The starting design was an antibody Fv raised in silico against a PadR family transcriptional regulator from Streptomycetaceae. It sat with CDR-H3 across a tyrosine-rich patch and an adjoining loop and strand, flanked by the other heavy-chain loops and the light chain.

Target: MATPQAAWTRAVLTLCLLGVLDREGPSYGYALLGRLHAAGLDAVKPATLYPALTRLAEEGAVDVRWTAGEQGPGRKYYGLTDEGRRRLAEQRAAWTAFHGTVTRLAGEGGGEGPAAEPEPETEPGPGEEPEGDEA

Starting design: VH: EVQLVQSGAEVKKPGSSVKVSCKASGGTFSDLDISWVRQAPGQGLEWMGVILPIINKKNYAQKFQGRVTITADESTSTAYMELSSLRSEDTAVYYCARLIISDTSHTLFYWGQGTLVTVSS VL: NFMLTQPHSVSESPGKTVTISCTRSSGSIDSSAVQWYQQRPGSAPTTVIYEDSKRPSGVPDRFSGSIDSSSNSASLTISGLKTEDEADYYCQSPDLIAEQIVFGGGTKLTVL

Here is the predicted structure of the unmutated complex.
Amino acid sequence: MATPQAAWTRAVLTLCLLGVLDREGPSYGYALLGRLHAAGLDAVKPATLYPALTRLAEEGAVDVRWTAGEQGPGRKYYGLTDEGRRRLAEQRAAWTAFHGTVTRLAGEGGGEGPAAEPEPETEPGPGEEPEGDEA
Amino acid sequence: EVQLVQSGAEVKKPGSSVKVSCKASGGTFSDLDISWVRQAPGQGLEWMGVILPIINKKNYAQKFQGRVTITADESTSTAYMELSSLRSEDTAVYYCARLIISDTSHTLFYWGQGTLVTVSS
Amino acid sequence: NFMLTQPHSVSESPGKTVTISCTRSSGSIDSSAVQWYQQRPGSAPTTVIYEDSKRPSGVPDRFSGSIDSSSNSASLTISGLKTEDEADYYCQSPDLIAEQIVFGGGTKLTVL
Repeated sequence: MATPQAAWTRAVLTLCLLGVLDREGPSYGYALLGRLHAAGLDAVKPATLYPALTRLAEEGAVDVRWTAGEQGPGRKYYGLTDEGRRRLAEQRAAWTAFHGTVTRLAGEGGGEGPAAEPEPETEPGPGEEPEGDEA
Repeated sequence: EVQLVQSGAEVKKPGSSVKVSCKASGGTFSDLDISWVRQAPGQGLEWMGVILPIINKKNYAQKFQGRVTITADESTSTAYMELSSLRSEDTAVYYCARLIISDTSHTLFYWGQGTLVTVSS
Repeated sequence: NFMLTQPHSVSESPGKTVTISCTRSSGSIDSSAVQWYQQRPGSAPTTVIYEDSKRPSGVPDRFSGSIDSSSNSASLTISGLKTEDEADYYCQSPDLIAEQIVFGGGTKLTVL
């Protein structure tokens, strides 16, 4: 059974890859894997990474420079396309909204009830239902 | 058919620098991803660093960080490795090799003939 | 970085089979692909195995590579040994976190 972080990582892997390519420019599989691991996503394996990159390329979000290796290994490099940049912008916004929703639903309950706005005459703590972002 | 031809042997004094060249020839080349590896007499292979011009990246072995500089000139199909602050333990044969990056591997493919650098007073 | 440990030397008779091991010290051998290089005396290395088990064109099929996840090791197997196989053999894989290329210490194969 996958850990919660591993399952979540698979769900957002392409968002993370687009983000790395946007920040660092063109790259290759082992470099991308290394960046993900350095950021704390140690569970990402080549068997997960390369299908994600292949899908991004098939969908036009990254371009691929490929040289076939007739007598030895071939080579692939990945770069972000205009479509990839557009997806990244959309997915960043969607992630922020999704993260906010999950945090509201799964976060610890508020302190005192919903509450009432504090009134000047009371001393009890102002416990309310603030919404917060949490990664 | 791809060939890497390196510059000739050099004798250097401690404290100086050496710059070894590696010219790619034969066939058509689309990139100069070149890694440098050295081998002290009777010893194993030691990776020094790589240049990846297509993705505008260089990466050096931690041991050589600050002493090694790797560059490439695509117009002449030539890569260079410069090692500064030479010491006697830098006496070695220095190899260049094409780095071929696939989805699963970093392969050093097509090796140069080697360049002996001797550091002695 | 992790280390790749190889036996210092191995020997075997012509026509027989030899296996050279390459054990990874930390992290999984499956985390990155393993390459093997042959270096004959006085010569530059050449690639005999890449991506764990693939042979470049021109490398005889008596050279094979394999991975054993349970012992965290890679192996180079040479069958039908010939005197021309006498060489030093190095395994290699990348350390993805440190962005380094790691070589094993090398194994001298003697064909007696």

Every structure and binding outcome here was computed, and nothing was measured. Binder residues are marked VH or VL and numbered sequentially along each chain; unmarked residues belong to the target.

VH D31 and VH D33 paired with R75, and VH D103 with K76. Residues from both chains gathered around Y30 and P73.

Step 1 was VH K57L, replacing a CDR-H2 lysine that lay near the like-charged R35. Engineered into the starting design, the substitution was predicted to loosen binding. The variant could not be placed confidently on the target, so contacts do not explain why removing an apparent repulsion hurt.

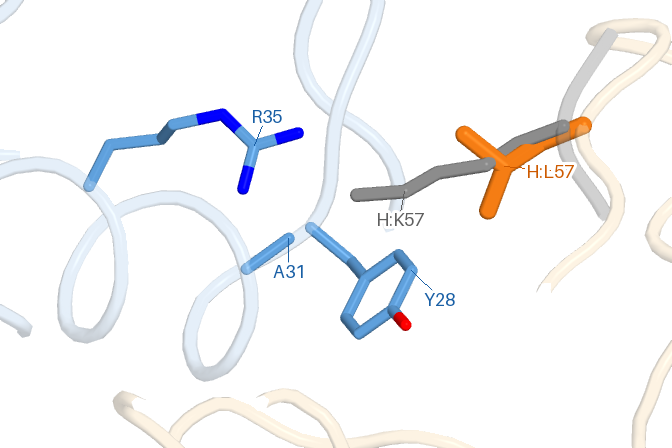
VH K57L overlaid on the earlier pose near Y28, A31 and R35, with the old side chain gray, the new one orange and target residues blue. Only one of the repeated predictions is pictured each time, with dashes for its possible hydrogen bonds; the text counts only contacts that most of the models share.

Step 2 combined VH D31I and VH D33Y in CDR-H1. Both aspartates had formed salt bridges with R75, and VH D33 also hydrogen-bonded to Y77. Adding the pair was expected to weaken binding. No reliable pose emerged. Taking both acidic partners from R75 was a plausible cause, though neither substitution was tested alone.

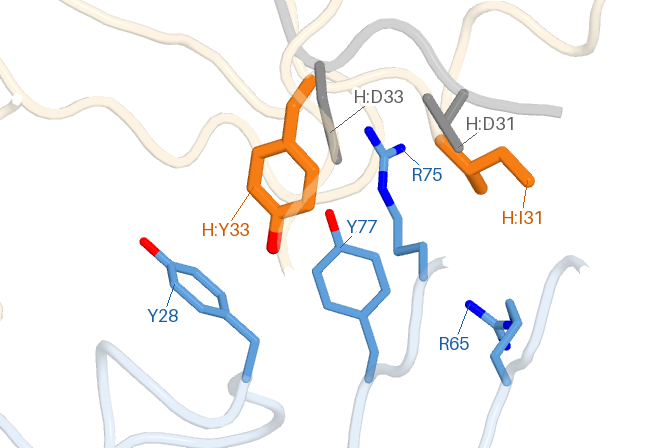
VH D31I and VH D33Y overlaid on the earlier pose, with Y28, R65, R75 and Y77.

Step 3 made VH D103W, VL L96M and VL E99Y. The aspartate had paired with K76 and hydrogen-bonded to Y50 and Y78, the leucine had rested on Y30 and L33, and the glutamate had paired with R35. The model indicated impaired binding. It gave no trustworthy placement, perhaps because bulky aromatics had replaced the acids facing positive charges.

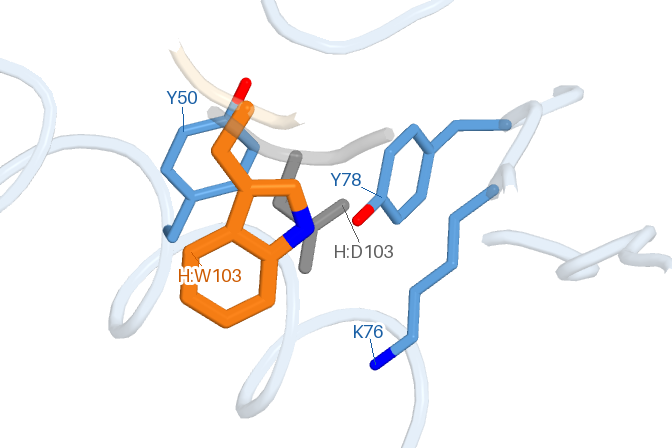
VH D103W beside Y50, K76 and Y78.

Step 4 introduced VH I100Y and VL L96Y, where the isoleucine had touched P73 and the leucine Y30 and L33. Versus the starting design, this variant was predicted to be the stronger binder, and it became the working design. Both tyrosines kept the old contacts, while VH Y100 also reached R75 and VL Y96 reached H37. The wider packing may have outweighed the loss of a backbone hydrogen bond from VH S105 to Y30.

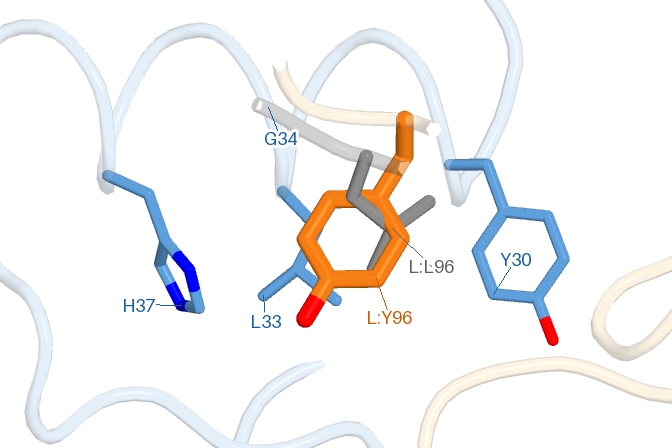
VL L96Y among Y30, L33, G34 and H37.

Step 5 was VH H106F, at a CDR-H3 histidine lying against Y28 and Y30. In the working design, it was predicted to tighten binding greatly, and it was kept. The phenylalanine packed against Y30 and the pose shifted: VH D33 left R75 and Y77 to hydrogen-bond with Y28, and VH I54 met Y28 and R75. A nonpolar ring probably suited the face of Y30 better than histidine did, although the rearrangement may have contributed.

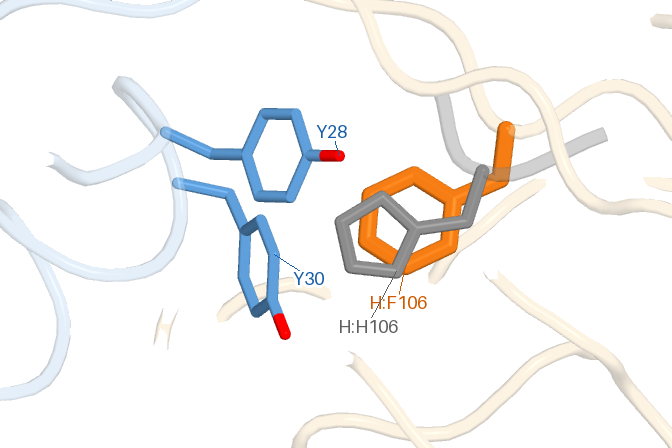
VH H106F with Y28 and Y30.

Step 6 tried VL S57Q, VL Y96L and VL E99D. The serine had shared a backbone hydrogen bond with Q71, the tyrosine lay on Y30, and the glutamate by now only grazed Y30. Together they were expected to make binding weaker, and they were dropped. The contacts of VL 57 and VL 96 survived, and VL D99 gained a hydrogen bond to Y28. However, VH D33 returned to R75 and Y77 while VH I54 lost Y28 and R75, so the cost may have come from partly undoing the previous shift.

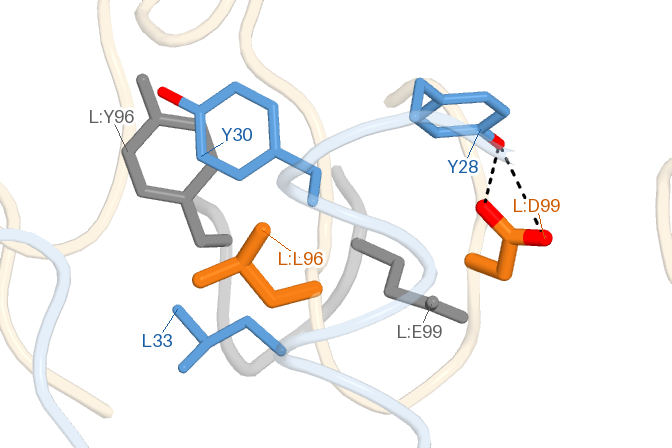
VL Y96L and VL E99D near Y28, Y30 and L33.

Step 7 paired VH I101Y with VH D103A in CDR-H3. The isoleucine had packed against Y28 and Y30, its backbone bonded to that of K76, while the aspartate held Y50, K76 and Y78. The model reported severely impaired binding. With no dependable pose, crowding by the tyrosine and loss of the K76 salt bridge both remained possible causes.

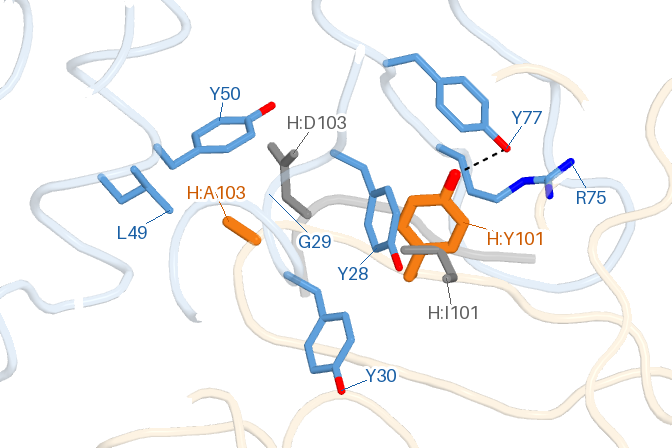
VH I101Y and VH D103A with Y28, Y30, Y50, R75 and Y77.

Step 8 tested VL Y96L alone, removing the CDR-L3 ring that rested on Y30. Against the working design, the variant was predicted to be a much weaker binder. Leucine still touched Y30, but the pose moved, and VH D33 lost Y28 while VH I54 lost Y28 and R75. The tyrosine seemed to support this particular binding arrangement.

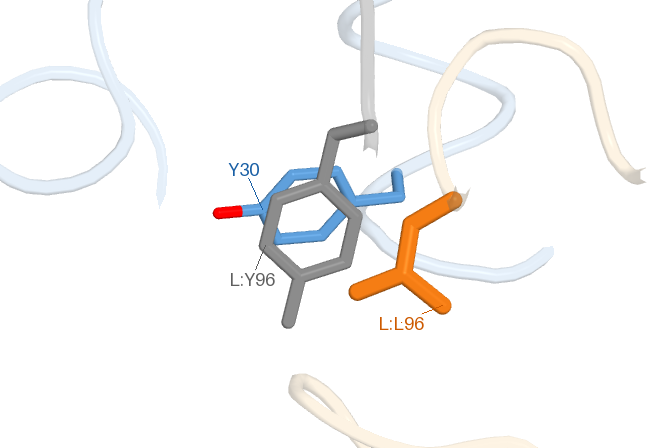
VL Y96L next to Y30.

Step 9 made VH R98F and VL E99D. The arginine had sat near the like-charged R75, and the glutamate had brushed Y30. Built into the working design, the pair loosened predicted binding. VH F98 hardly reached R75, and VL D99 hydrogen-bonded to Y28. Salt bridges appeared from VH D31 to R65 and from VH D33 to R75, but the contacts lost in step 8 disappeared again, which may have mattered more.

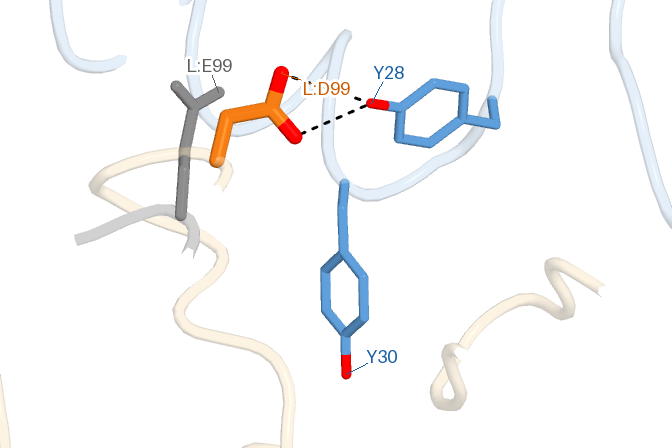
VL E99D beside Y28 and Y30.

Step 10 combined VH D33N, VH S102A and VL Y50W. The aspartate had hydrogen-bonded to Y28, the serine had skimmed K76, and the framework tyrosine had lain on G72 and P73, bonding to the G72 backbone. Adding these was expected to make binding far weaker. No convincing pose was found. Each removed a charge or a hydroxyl, but their effects could not be separated.

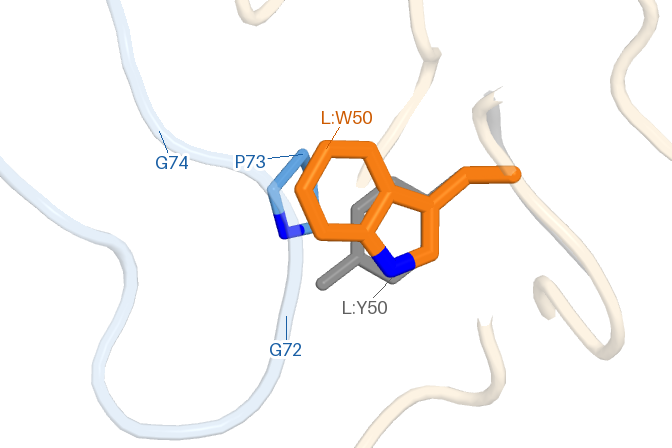
VL Y50W overlaid on the earlier pose, with G72, P73 and G74.

Step 11 was VH I101D alone, at the isoleucine packed against Y28 and Y30. The model pointed to sharply impaired binding, leaving the working design unchanged. It could not settle on a pose. In this background, the substitution probably traded useful nonpolar packing for a poorly accommodated charge.

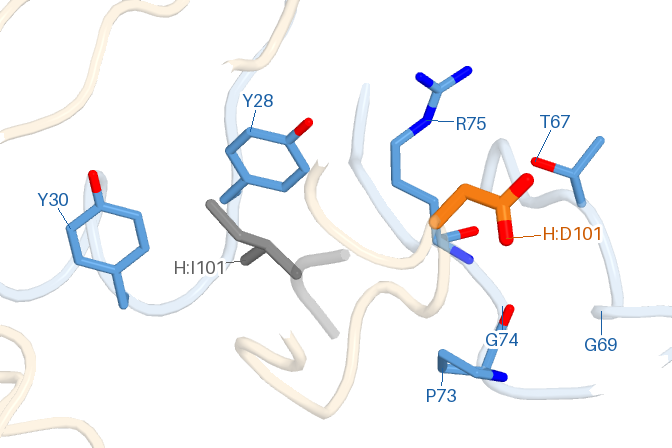
VH I101D overlaid on the earlier pose near Y28, Y30, P73 and R75.

Step 12 brought together VH Y100I, VH I101D and VL Y96L. VH Y100 had covered P73, G74 and R75, VH I101 had touched Y28, Y30 and the K76 backbone, and VL Y96 had touched Y30. Versus the working design, this variant was modelled as the stronger binder, and all three were carried forward.

The Fv had repositioned. VH D101 formed a salt bridge with R75 and hydrogen bonds to Y50 and the Y30 backbone. VH I100 kept P73, VL L96 moved to P46 and A47, and VH D33 regained R75. VH I101D and VL Y96L had each been very costly alone, so the effects were not additive. Shrinking both tyrosines may have allowed a pose in which the aspartate found polar partners.

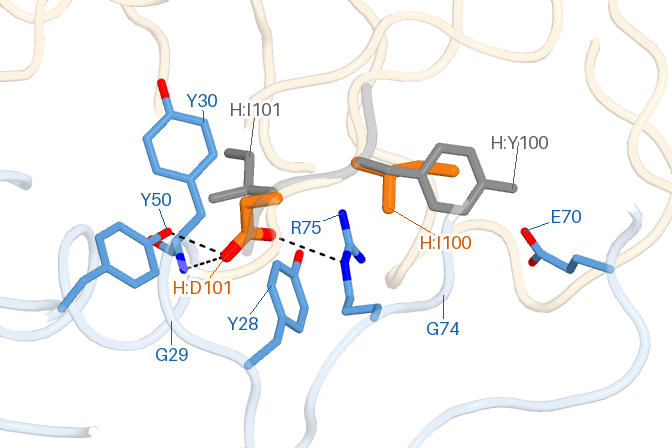
VH I101D and VH Y100I near Y28, Y30, Y50 and R75, with the earlier binder overlaid on the new pose.

Step 13 was VH R98Q, at the arginine still close to R75. Engineered into the working design, it left predicted binding about the same and was not adopted. The glutamine made no consistent target contact, while VH D31 picked up Y28. The neighboring positive charges apparently cost little.

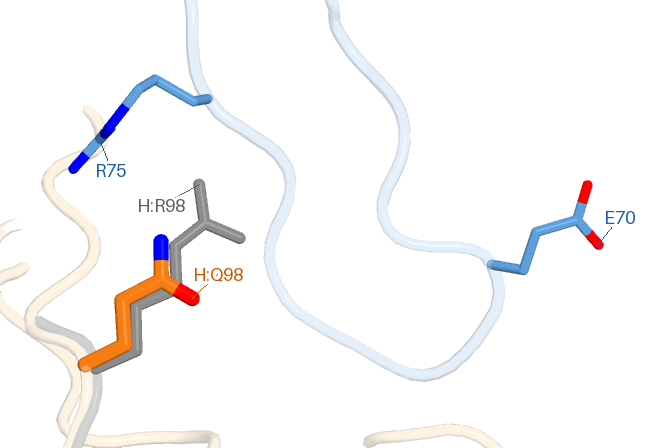
VH R98Q with E70 and R75.

Step 14 made VH I54L, VH D101I and VH F109Y. The isoleucine had lightly touched Y28, A31 and R35, the aspartate had engaged Y30, Y50 and R75, and the phenylalanine had lain along Q71, G72 and P73. Adding them was expected to weaken binding greatly. No reliable pose resulted. Losing the aspartate's polar network was a likely cause, though the other substitutions could have contributed.

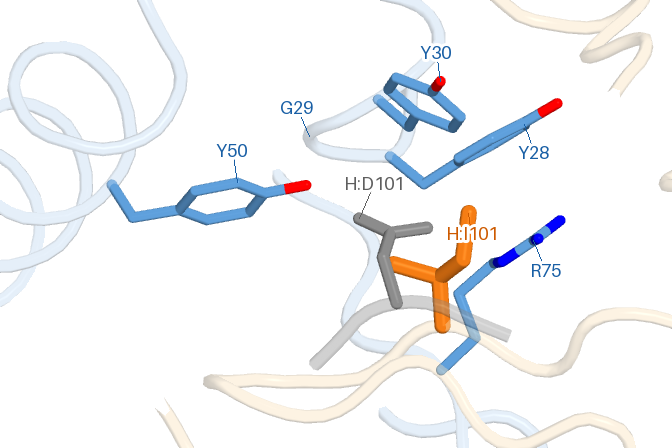
VH D101I overlaid on the earlier pose, with Y28, Y30, Y50 and R75.

The best design overall came from step 12. It differed from the start only by VH I101D and VH H106F, had a confidently modelled interface, and was predicted to bind far better.

Final design: VH: EVQLVQSGAEVKKPGSSVKVSCKASGGTFSDLDISWVRQAPGQGLEWMGVILPIINKKNYAQKFQGRVTITADESTSTAYMELSSLRSEDTAVYYCARLIDSDTSFTLFYWGQGTLVTVSS VL: NFMLTQPHSVSESPGKTVTISCTRSSGSIDSSAVQWYQQRPGSAPTTVIYEDSKRPSGVPDRFSGSIDSSSNSASLTISGLKTEDEADYYCQSPDLIAEQIVFGGGTKLTVL

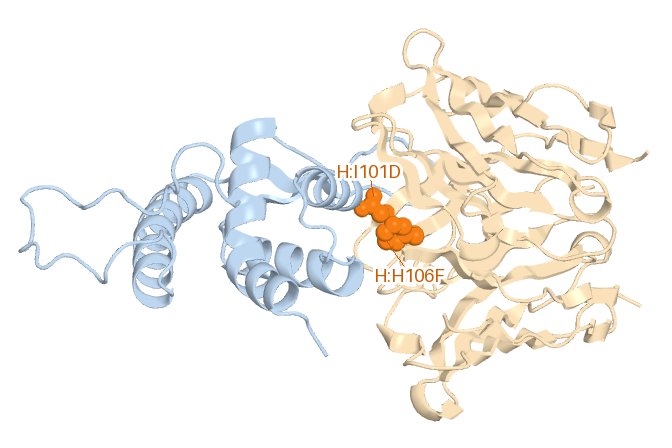
The final complex, with the target pale blue, the binder pale orange and side chains that differ from the start as orange spheres.

For this target, the predictions favored acidic side chains facing R75 and K76, supplied by VH D33, VH D101 and VH D103. They also favored nonpolar packing around Y30 and Y50, with phenylalanine at VH 106 the only gain traced to a single substitution. The Q71 to P73 loop was covered by VH I100 and the rings of VH F109 and VL Y50, with a backbone hydrogen bond from VL S57.

VH 100, VH 101 and VL 96 were best chosen as a set: isoleucine at VH 101 did well with tyrosines at the other two positions, and aspartate did better still with isoleucine and leucine there. The predictions argued against mixing those sets piecemeal, against combinations that stripped out the interface aspartates, and against putting hydrophobic residues at VH 57 or VH 98 merely to remove a nearby like charge.